Nanobody design against Kaumoebavirus thymidine kinase

The nanobody covered a patch of Kaumoebavirus thymidine kinase formed by one face of a helix, neighbouring strands and nearby loops, where hydrophobic side chains lay among polar and charged ones. All structures and binding changes described here came from computational modelling, and none was measured.

Target sequence: MAGKIISIVGPMYAGKSESLIRMVNRYTIAKKKCLVIAHSSDNRYSEGHNLCTHSGISIPALKLEKLQLDASPYDVVAIDEGQFFSDLIDFVDEWARKGKIILVSALSADYKMEPFPIVARLLARSEKIVPITAICSECQKSASFTKKINGDGALIDVGGIDKYKATCRKCHASVSNVST

Starting nanobody: QVQLVESGGGVVQPGRSLRLSCAASGSDFSFIEIGWYRQAPGKQRELVASIIVPVKKTNYADSVKGRFTISRDNSKNTMYLQMNSLKPEDTAVYYCYAIEPVTPGYPGGKPDEYWGQGTQVTVSS

Residues are numbered sequentially along each chain, without an antibody numbering scheme. Each mutant was compared with the parent sequence, meaning the best design up to that point.

The first mutant, S30D/P104Q, replaced a CDR1 serine lying against target Lys33 and a CDR3 proline against target Thr28. It underperformed in silico. No reliable pose emerged, so there was no evidence that the aspartate paired with the lysine.

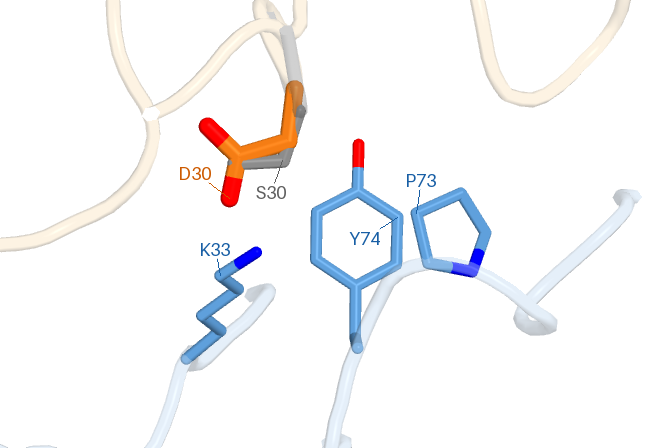
S30D near target Lys33, Pro73 and Tyr74, with the old side chain gray, the new one orange and target residues blue. Only one of the repeated predictions is pictured each time, with dashes for its possible hydrogen bonds; a bond that most other predictions lack is treated as absent in the text.

S30N/I52L/G108S/K110S spanned all three CDRs. Binder Ser30 had touched target Lys33, Ile52 had met target Leu62, Gly108 had shared a backbone hydrogen bond with target Ser58, and Lys110 had grazed target Pro60. Predicted binding diminished sharply. The model could not place this mutant with confidence, leaving the cause unresolved.

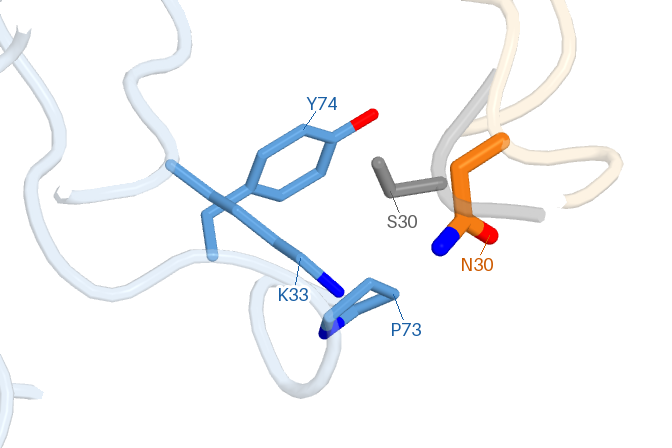
S30N near target Lys33, Pro73 and Tyr74.

I52T/K56N/V102Y/G108A again altered the partners of target Leu62 and Ser58, along with Lys56, which had no stable contact, and CDR3 Val102, which sat among target Val24, Thr28, Ile59 and Pro60. The modelled interaction got weaker, and the pose was uncertain. Tyrosine may have crowded the valine's site, though any of the four replacements could have been responsible.

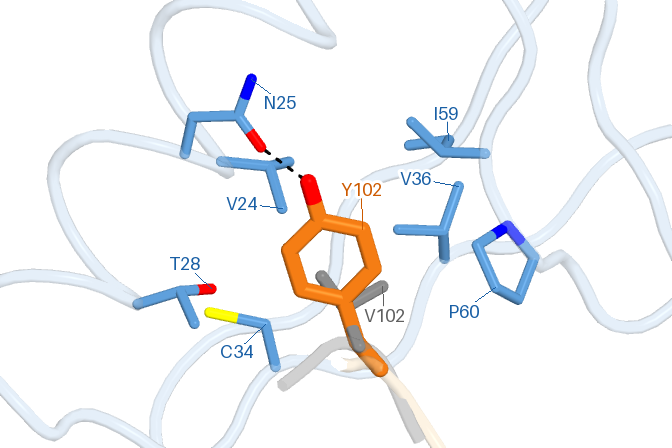
V102Y amid target Val24, Asn25, Thr28, Ile59 and Pro60.

I32M alone changed the CDR1 isoleucine resting on target Tyr74. It was predicted to be severely damaging. With no dependable pose to inspect, the reason stayed unclear, but the longer, more flexible methionine apparently did not suit this background.

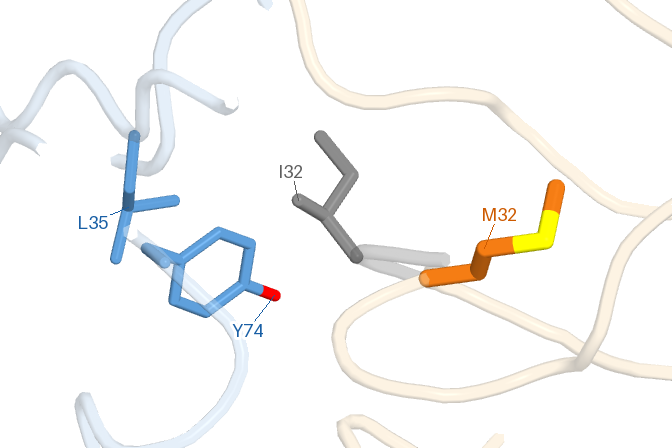
I32M overlaid on the parent's pose, with target Leu35 and Tyr74.

P104Y exchanged the CDR3 proline beside target Thr28 for an aromatic residue. It was predicted to be tolerated, with essentially no change, and was not kept. The tyrosine reached target Asn25 and Ile59, while binder Val102 left target Thr28 and Gly108 lost its backbone bond to target Ser58. Gains and losses probably cancelled.

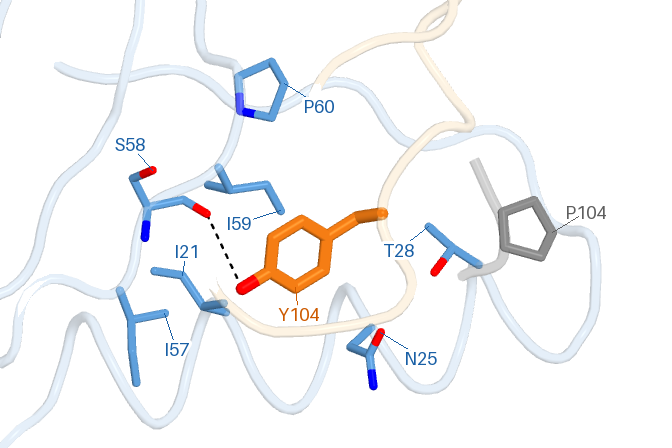
P104Y near target Asn25, Thr28 and Ile59, with the old binder overlaid on the new pose.

S30T/I32M/P104Y/P107L replaced residues that had touched target Lys33, Tyr74, Thr28 and Asn25, respectively. This mutant outperformed in silico and became the parent sequence. In a shifted pose, binder Met32 lay across target Leu35, Pro60, Ala61 and Leu62, and Tyr104 met target Thr28 and Ile29. Binder Thr30 and Leu107 kept their predecessors' partners. Binder Tyr106 gained target Ile59 and Pro60, and Asp112 took over from Pro111 against that proline, although the Gly108 backbone bond disappeared. Neither I32M nor P104Y had helped alone, so the combination may have let methionine reach a hydrophobic patch suited to its flexible chain.

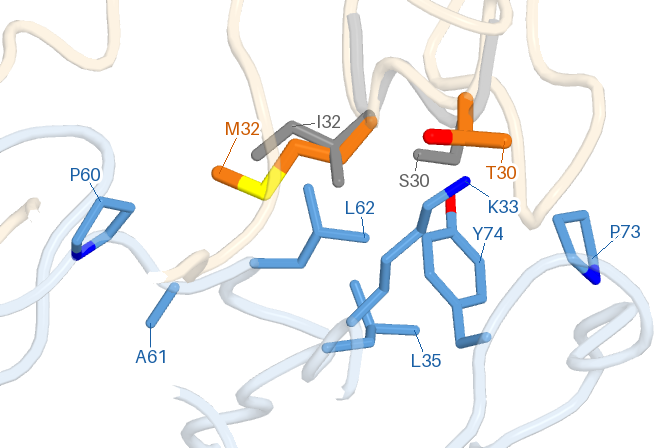
I32M and S30T near target Lys33, Leu35, Pro60, Leu62 and Tyr74.

K110R/D112N changed a CDR3 lysine with no lasting contact and the aspartate against target Pro60. The pair was predicted to boost binding and was carried forward. Binder Arg110 remained unengaged and Asn112 still touched the proline, so contacts did not explain the gain. A neutral amide may have been easier to accommodate beside a nonpolar ring.

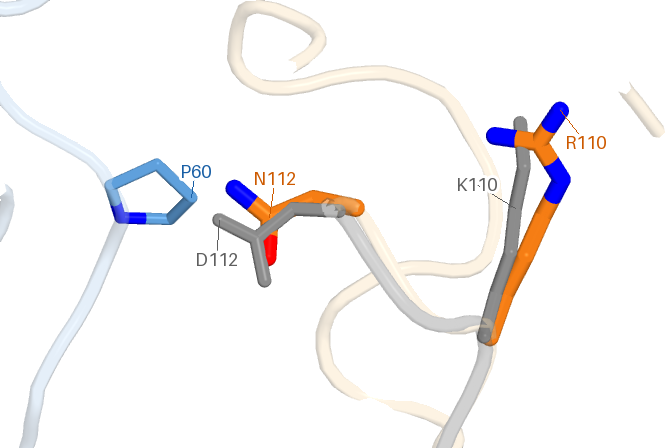
D112N and K110R with target Pro60.

M32I/V102A/L107P/N112Y altered binder Met32 on target Leu35, Pro60 and Ala61, Leu107 on target Asn25, and Asn112 on target Pro60. It also shortened Val102, which touched target Val24, Thr28, Ile59 and Pro60 and bonded to the Cys34 backbone. The mutant underperformed in silico. Binder Ala102 retained only the backbone bond, Ile32 moved to target Leu62 and Tyr74, and Pro107 made only glancing contact. Lost hydrophobic packing plausibly outweighed a new hydrogen bond from Tyr112 to target Asn50.

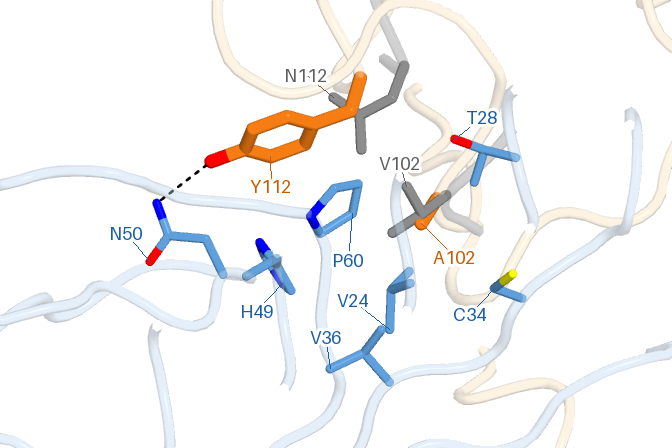
V102A and N112Y with target Val24, Thr28, Cys34, Asn50 and Pro60.

In F31G/E100D/T103Y/Y104S, the outgoing Phe31 had formed a backbone hydrogen bond to target Tyr74, and Tyr104 had lain against target Thr28, Ile29 and Lys31. Binder Glu100 and Thr103 had only brushed the target. The modelled interaction got much weaker, with no trustworthy pose. Removing two aromatic side chains may have cost both loop support and contact area.

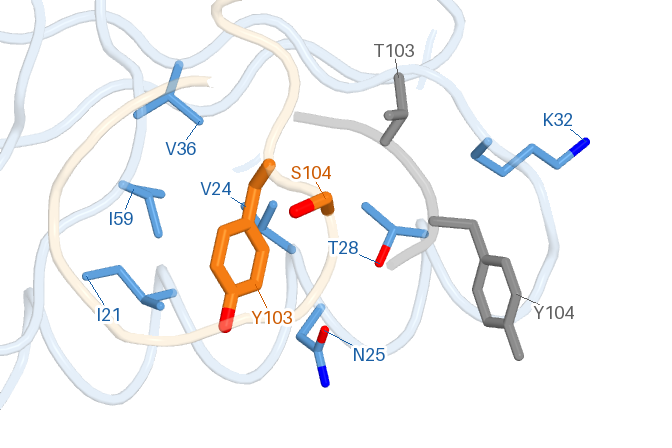
T103Y and Y104S overlaid on the parent's pose, near target Val24, Asn25 and Thr28.

T30S/M32I/Y104P/R110K restored four starting residues. Binder Thr30 had hydrogen-bonded to target Lys33 and touched Pro73 and Tyr74, Met32 and Tyr104 had occupied the sites just described, and Arg110 had no stable partner. The reversal was predicted to be very damaging. Binder Ser30 made a backbone bond to target Tyr74, but Ile32 scarcely reached the surface and Pro104 met only target Thr28. Contacts with target His49, Asn25 and Pro60 also vanished elsewhere, suggesting that the interface had loosened as a whole.

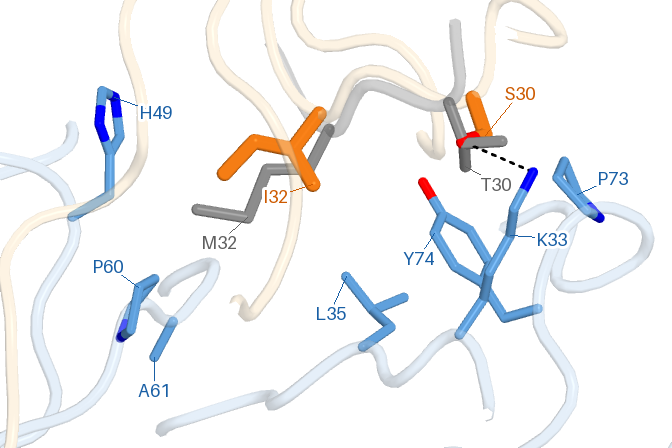
M32I and T30S near target Lys33, Leu35, Pro60 and Tyr74.

D28I/F29S/K57E/Y106W replaced a CDR1 aspartate salt-bridged to target Lys33, two residues without steady contacts, and the CDR3 tyrosine on target Ile59 and Pro60. It was predicted to be advantageous and became the parent sequence. Binder Trp106 spread over target Ile21, Asn25, Ile57 and Ile59 and hydrogen-bonded to Asn25. Binder Ile28 and Glu57 had no firm partners, Ser29 grazed target Pro73 and Tyr74, and Thr30 traded target Lys33 for a backbone bond to Tyr74. The broad indole on a cluster of isoleucines was a plausible source of the gain, though it was not tested alone. The salt bridge appeared dispensable here.

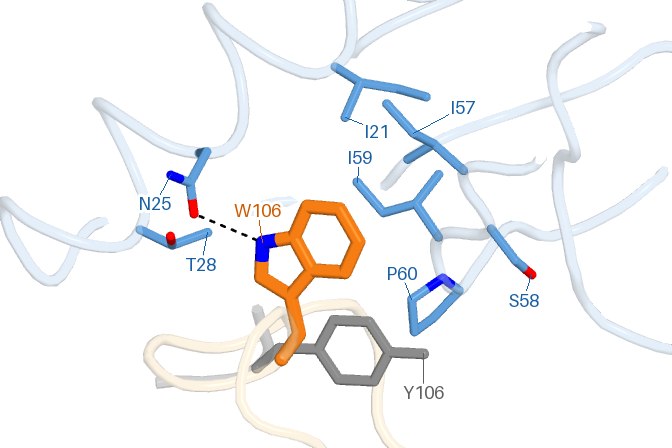
Y106W with target Ile21, Asn25, Ile57, Ile59 and Pro60.

I52V/P101Y shortened the CDR2 isoleucine on target Leu62 and enlarged a CDR3 proline that skimmed target Cys34, Leu35, Pro60 and Tyr74. Binding was predicted to diminish greatly, and no convincing pose was found. Tyrosine may have lacked room, or valine may have fallen short of the leucine.

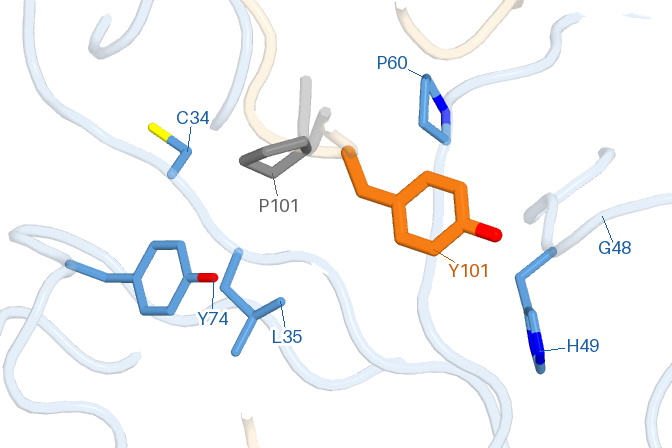
P101Y amid target Cys34, Leu35, Pro60 and Tyr74.

T30S/W106G changed the threonine whose backbone bonded to target Tyr74 and the tryptophan covering the isoleucine cluster and Asn25. This mutant underperformed badly in silico. Binder Ser30 preserved the bond, whereas Gly106 held no contact, and Ile99 and Val102 lost target His49 and Cys34, respectively. Losing the indole was the likelier cause, although the serine could have contributed.

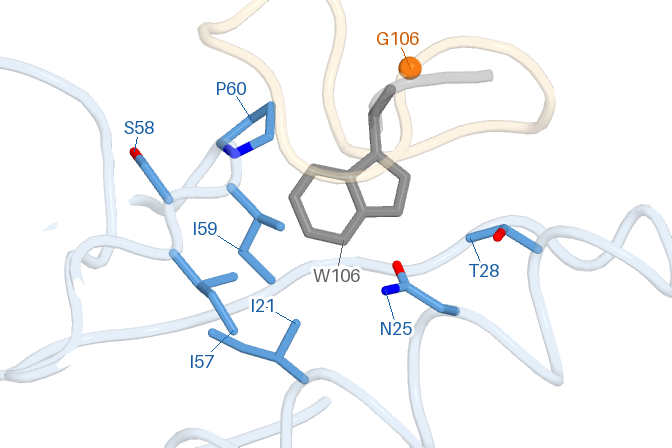
W106G with target Ile21, Asn25, Ile57 and Ile59.

F31I/E33V/I99Y/L107F altered both binder residues at target His49, the hydrogen-bonded Glu33 and the adjoining Ile99, plus Phe31 and Leu107, which lightly touched target Tyr74 and Asn25. The modelled interaction became far weaker. The pose moved, and Val33 and Tyr99 both met the histidine, with Tyr99 also bonding to the target Ala61 backbone. However, binder Ile31 and Phe107 made no stable contacts, and Met32 slid from target Leu35 and Pro60 to Tyr74. That displacement and the lost glutamate bond probably cost more than the tyrosine added.

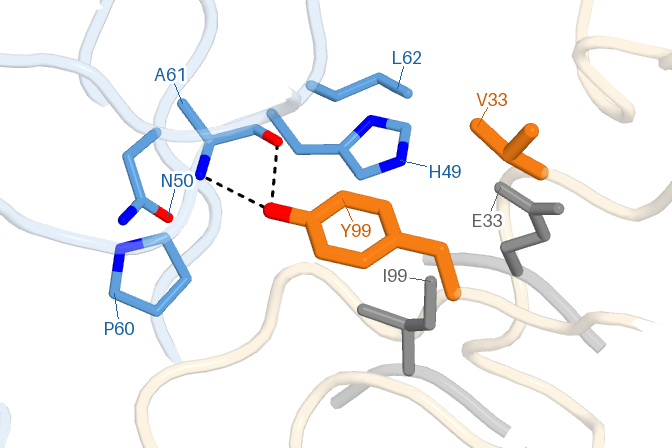
I99Y and E33V near target His49, Pro60 and Ala61.

G105E replaced a CDR3 glycine that had no regular contact with the target. It was predicted to boost binding and was retained. The glutamate had no steady partner either, but binder Tyr104 gained target Lys31, Trp106 gained target Pro60, and Leu107 settled against target Asn25. Meanwhile, binder Val102 and Tyr104 left target Thr28, and Val102 also left target Cys34. The benefit was probably indirect, perhaps because replacing a flexible glycine favored a useful loop shape.

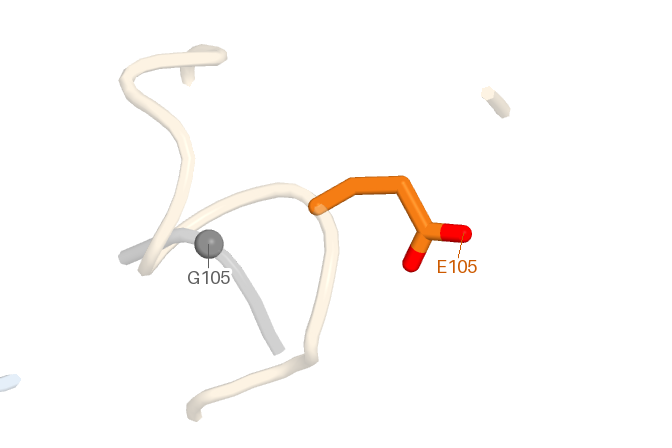
G105E, with no target residue close enough to be drawn.

T30S/L107P changed the threonine backbone-bonded to target Tyr74 and the leucine against target Asn25 and Thr28. The pair was predicted to be strongly damaging. Binder Ser30 turned to hydrogen-bond with target Lys33 while Phe31 took over the Tyr74 bond. Binder Pro107 lost touch with the helix, and Tyr104 left target Lys31. Proline may have bent the loop unfavorably, but the effects of the two replacements could not be separated.

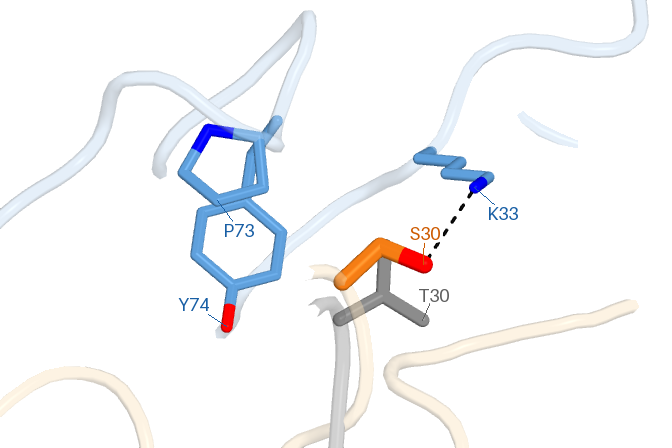
T30S near target Lys33, Pro73 and Tyr74.

K56H/I99Y/T103L/L107T replaced residues with fleeting contacts to target Asp70 and Thr28, binder Lys56 and Thr103, together with Ile99 on target His49 and Leu107 on the helix. The modelled interaction weakened drastically, and the pose was unresolved. Tyr99 and the loss of Leu107 had each appeared in earlier unfavorable mutants, making them suspects without establishing blame.

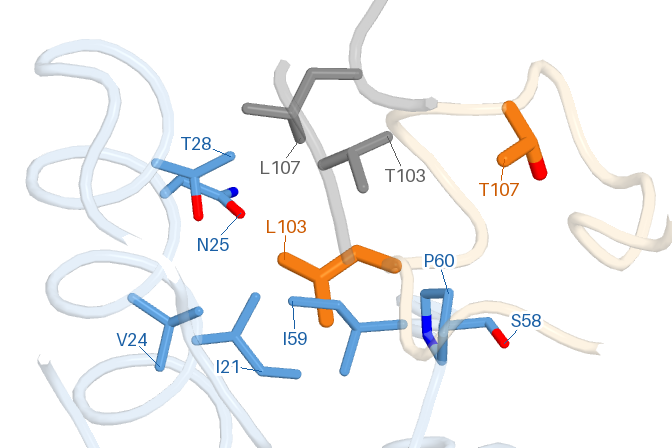
T103L and L107T overlaid on the parent's pose, near target Val24, Asn25 and Thr28.

The best design was the G105E mutant, which also carried D28I/F29S/S30T/I32M/K57E/P104Y/Y106W/P107L/K110R/D112N. It far outperformed the starting nanobody in silico, and its interface was modelled with confidence.

Final nanobody: QVQLVESGGGVVQPGRSLRLSCAASGSISTFMEIGWYRQAPGKQRELVASIIVPVKETNYADSVKGRFTISRDNSKNTMYLQMNSLKPEDTAVYYCYAIEPVTYEWLGGRPNEYWGQGTQVTVSS

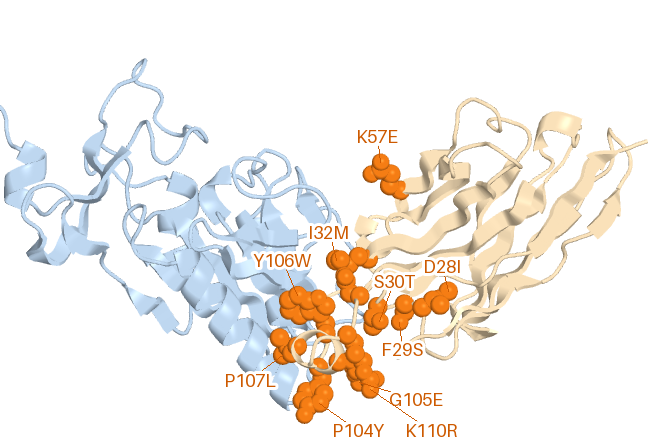
The final complex, with the target pale blue, the binder pale orange and side chains differing from the start as orange spheres.

Overall, the predictions favored hydrophobic coverage of the target surface around Leu35, Ile59, Pro60 and Leu62. Binder Met32 supplied a long, flexible side chain there, though it was favorable only alongside other replacements. Compact Val102 and broad Trp106 covered target Ile59 and Pro60, with neutral Asn112 beside the proline. In CDR2, Ile52, Pro54 and Val55 together covered target Leu35, Leu62, Leu64 and Leu69. Along the target's helix and adjoining loop, the favored arrangement placed aliphatic Leu107 against Asn25 and Thr28, and aromatic Tyr104 against Ile29 and Lys31, with Glu105 apparently helping indirectly.

The polar anchors were binder Glu33 to target His49, flanked by binder Ile99, and backbone bonds from Thr30 to target Tyr74 and from Pro54 to target Asp70. A salt bridge to target Lys33 was not required. The predictions disfavored mutants that shrank binder positions 102, 104 or 106, put tyrosine at 99, 101 or 102, replaced Ile52, or restored Ser30, Ile32 or Pro107. These warnings all came from combined replacements, so they applied more firmly to the combinations than to any single residue.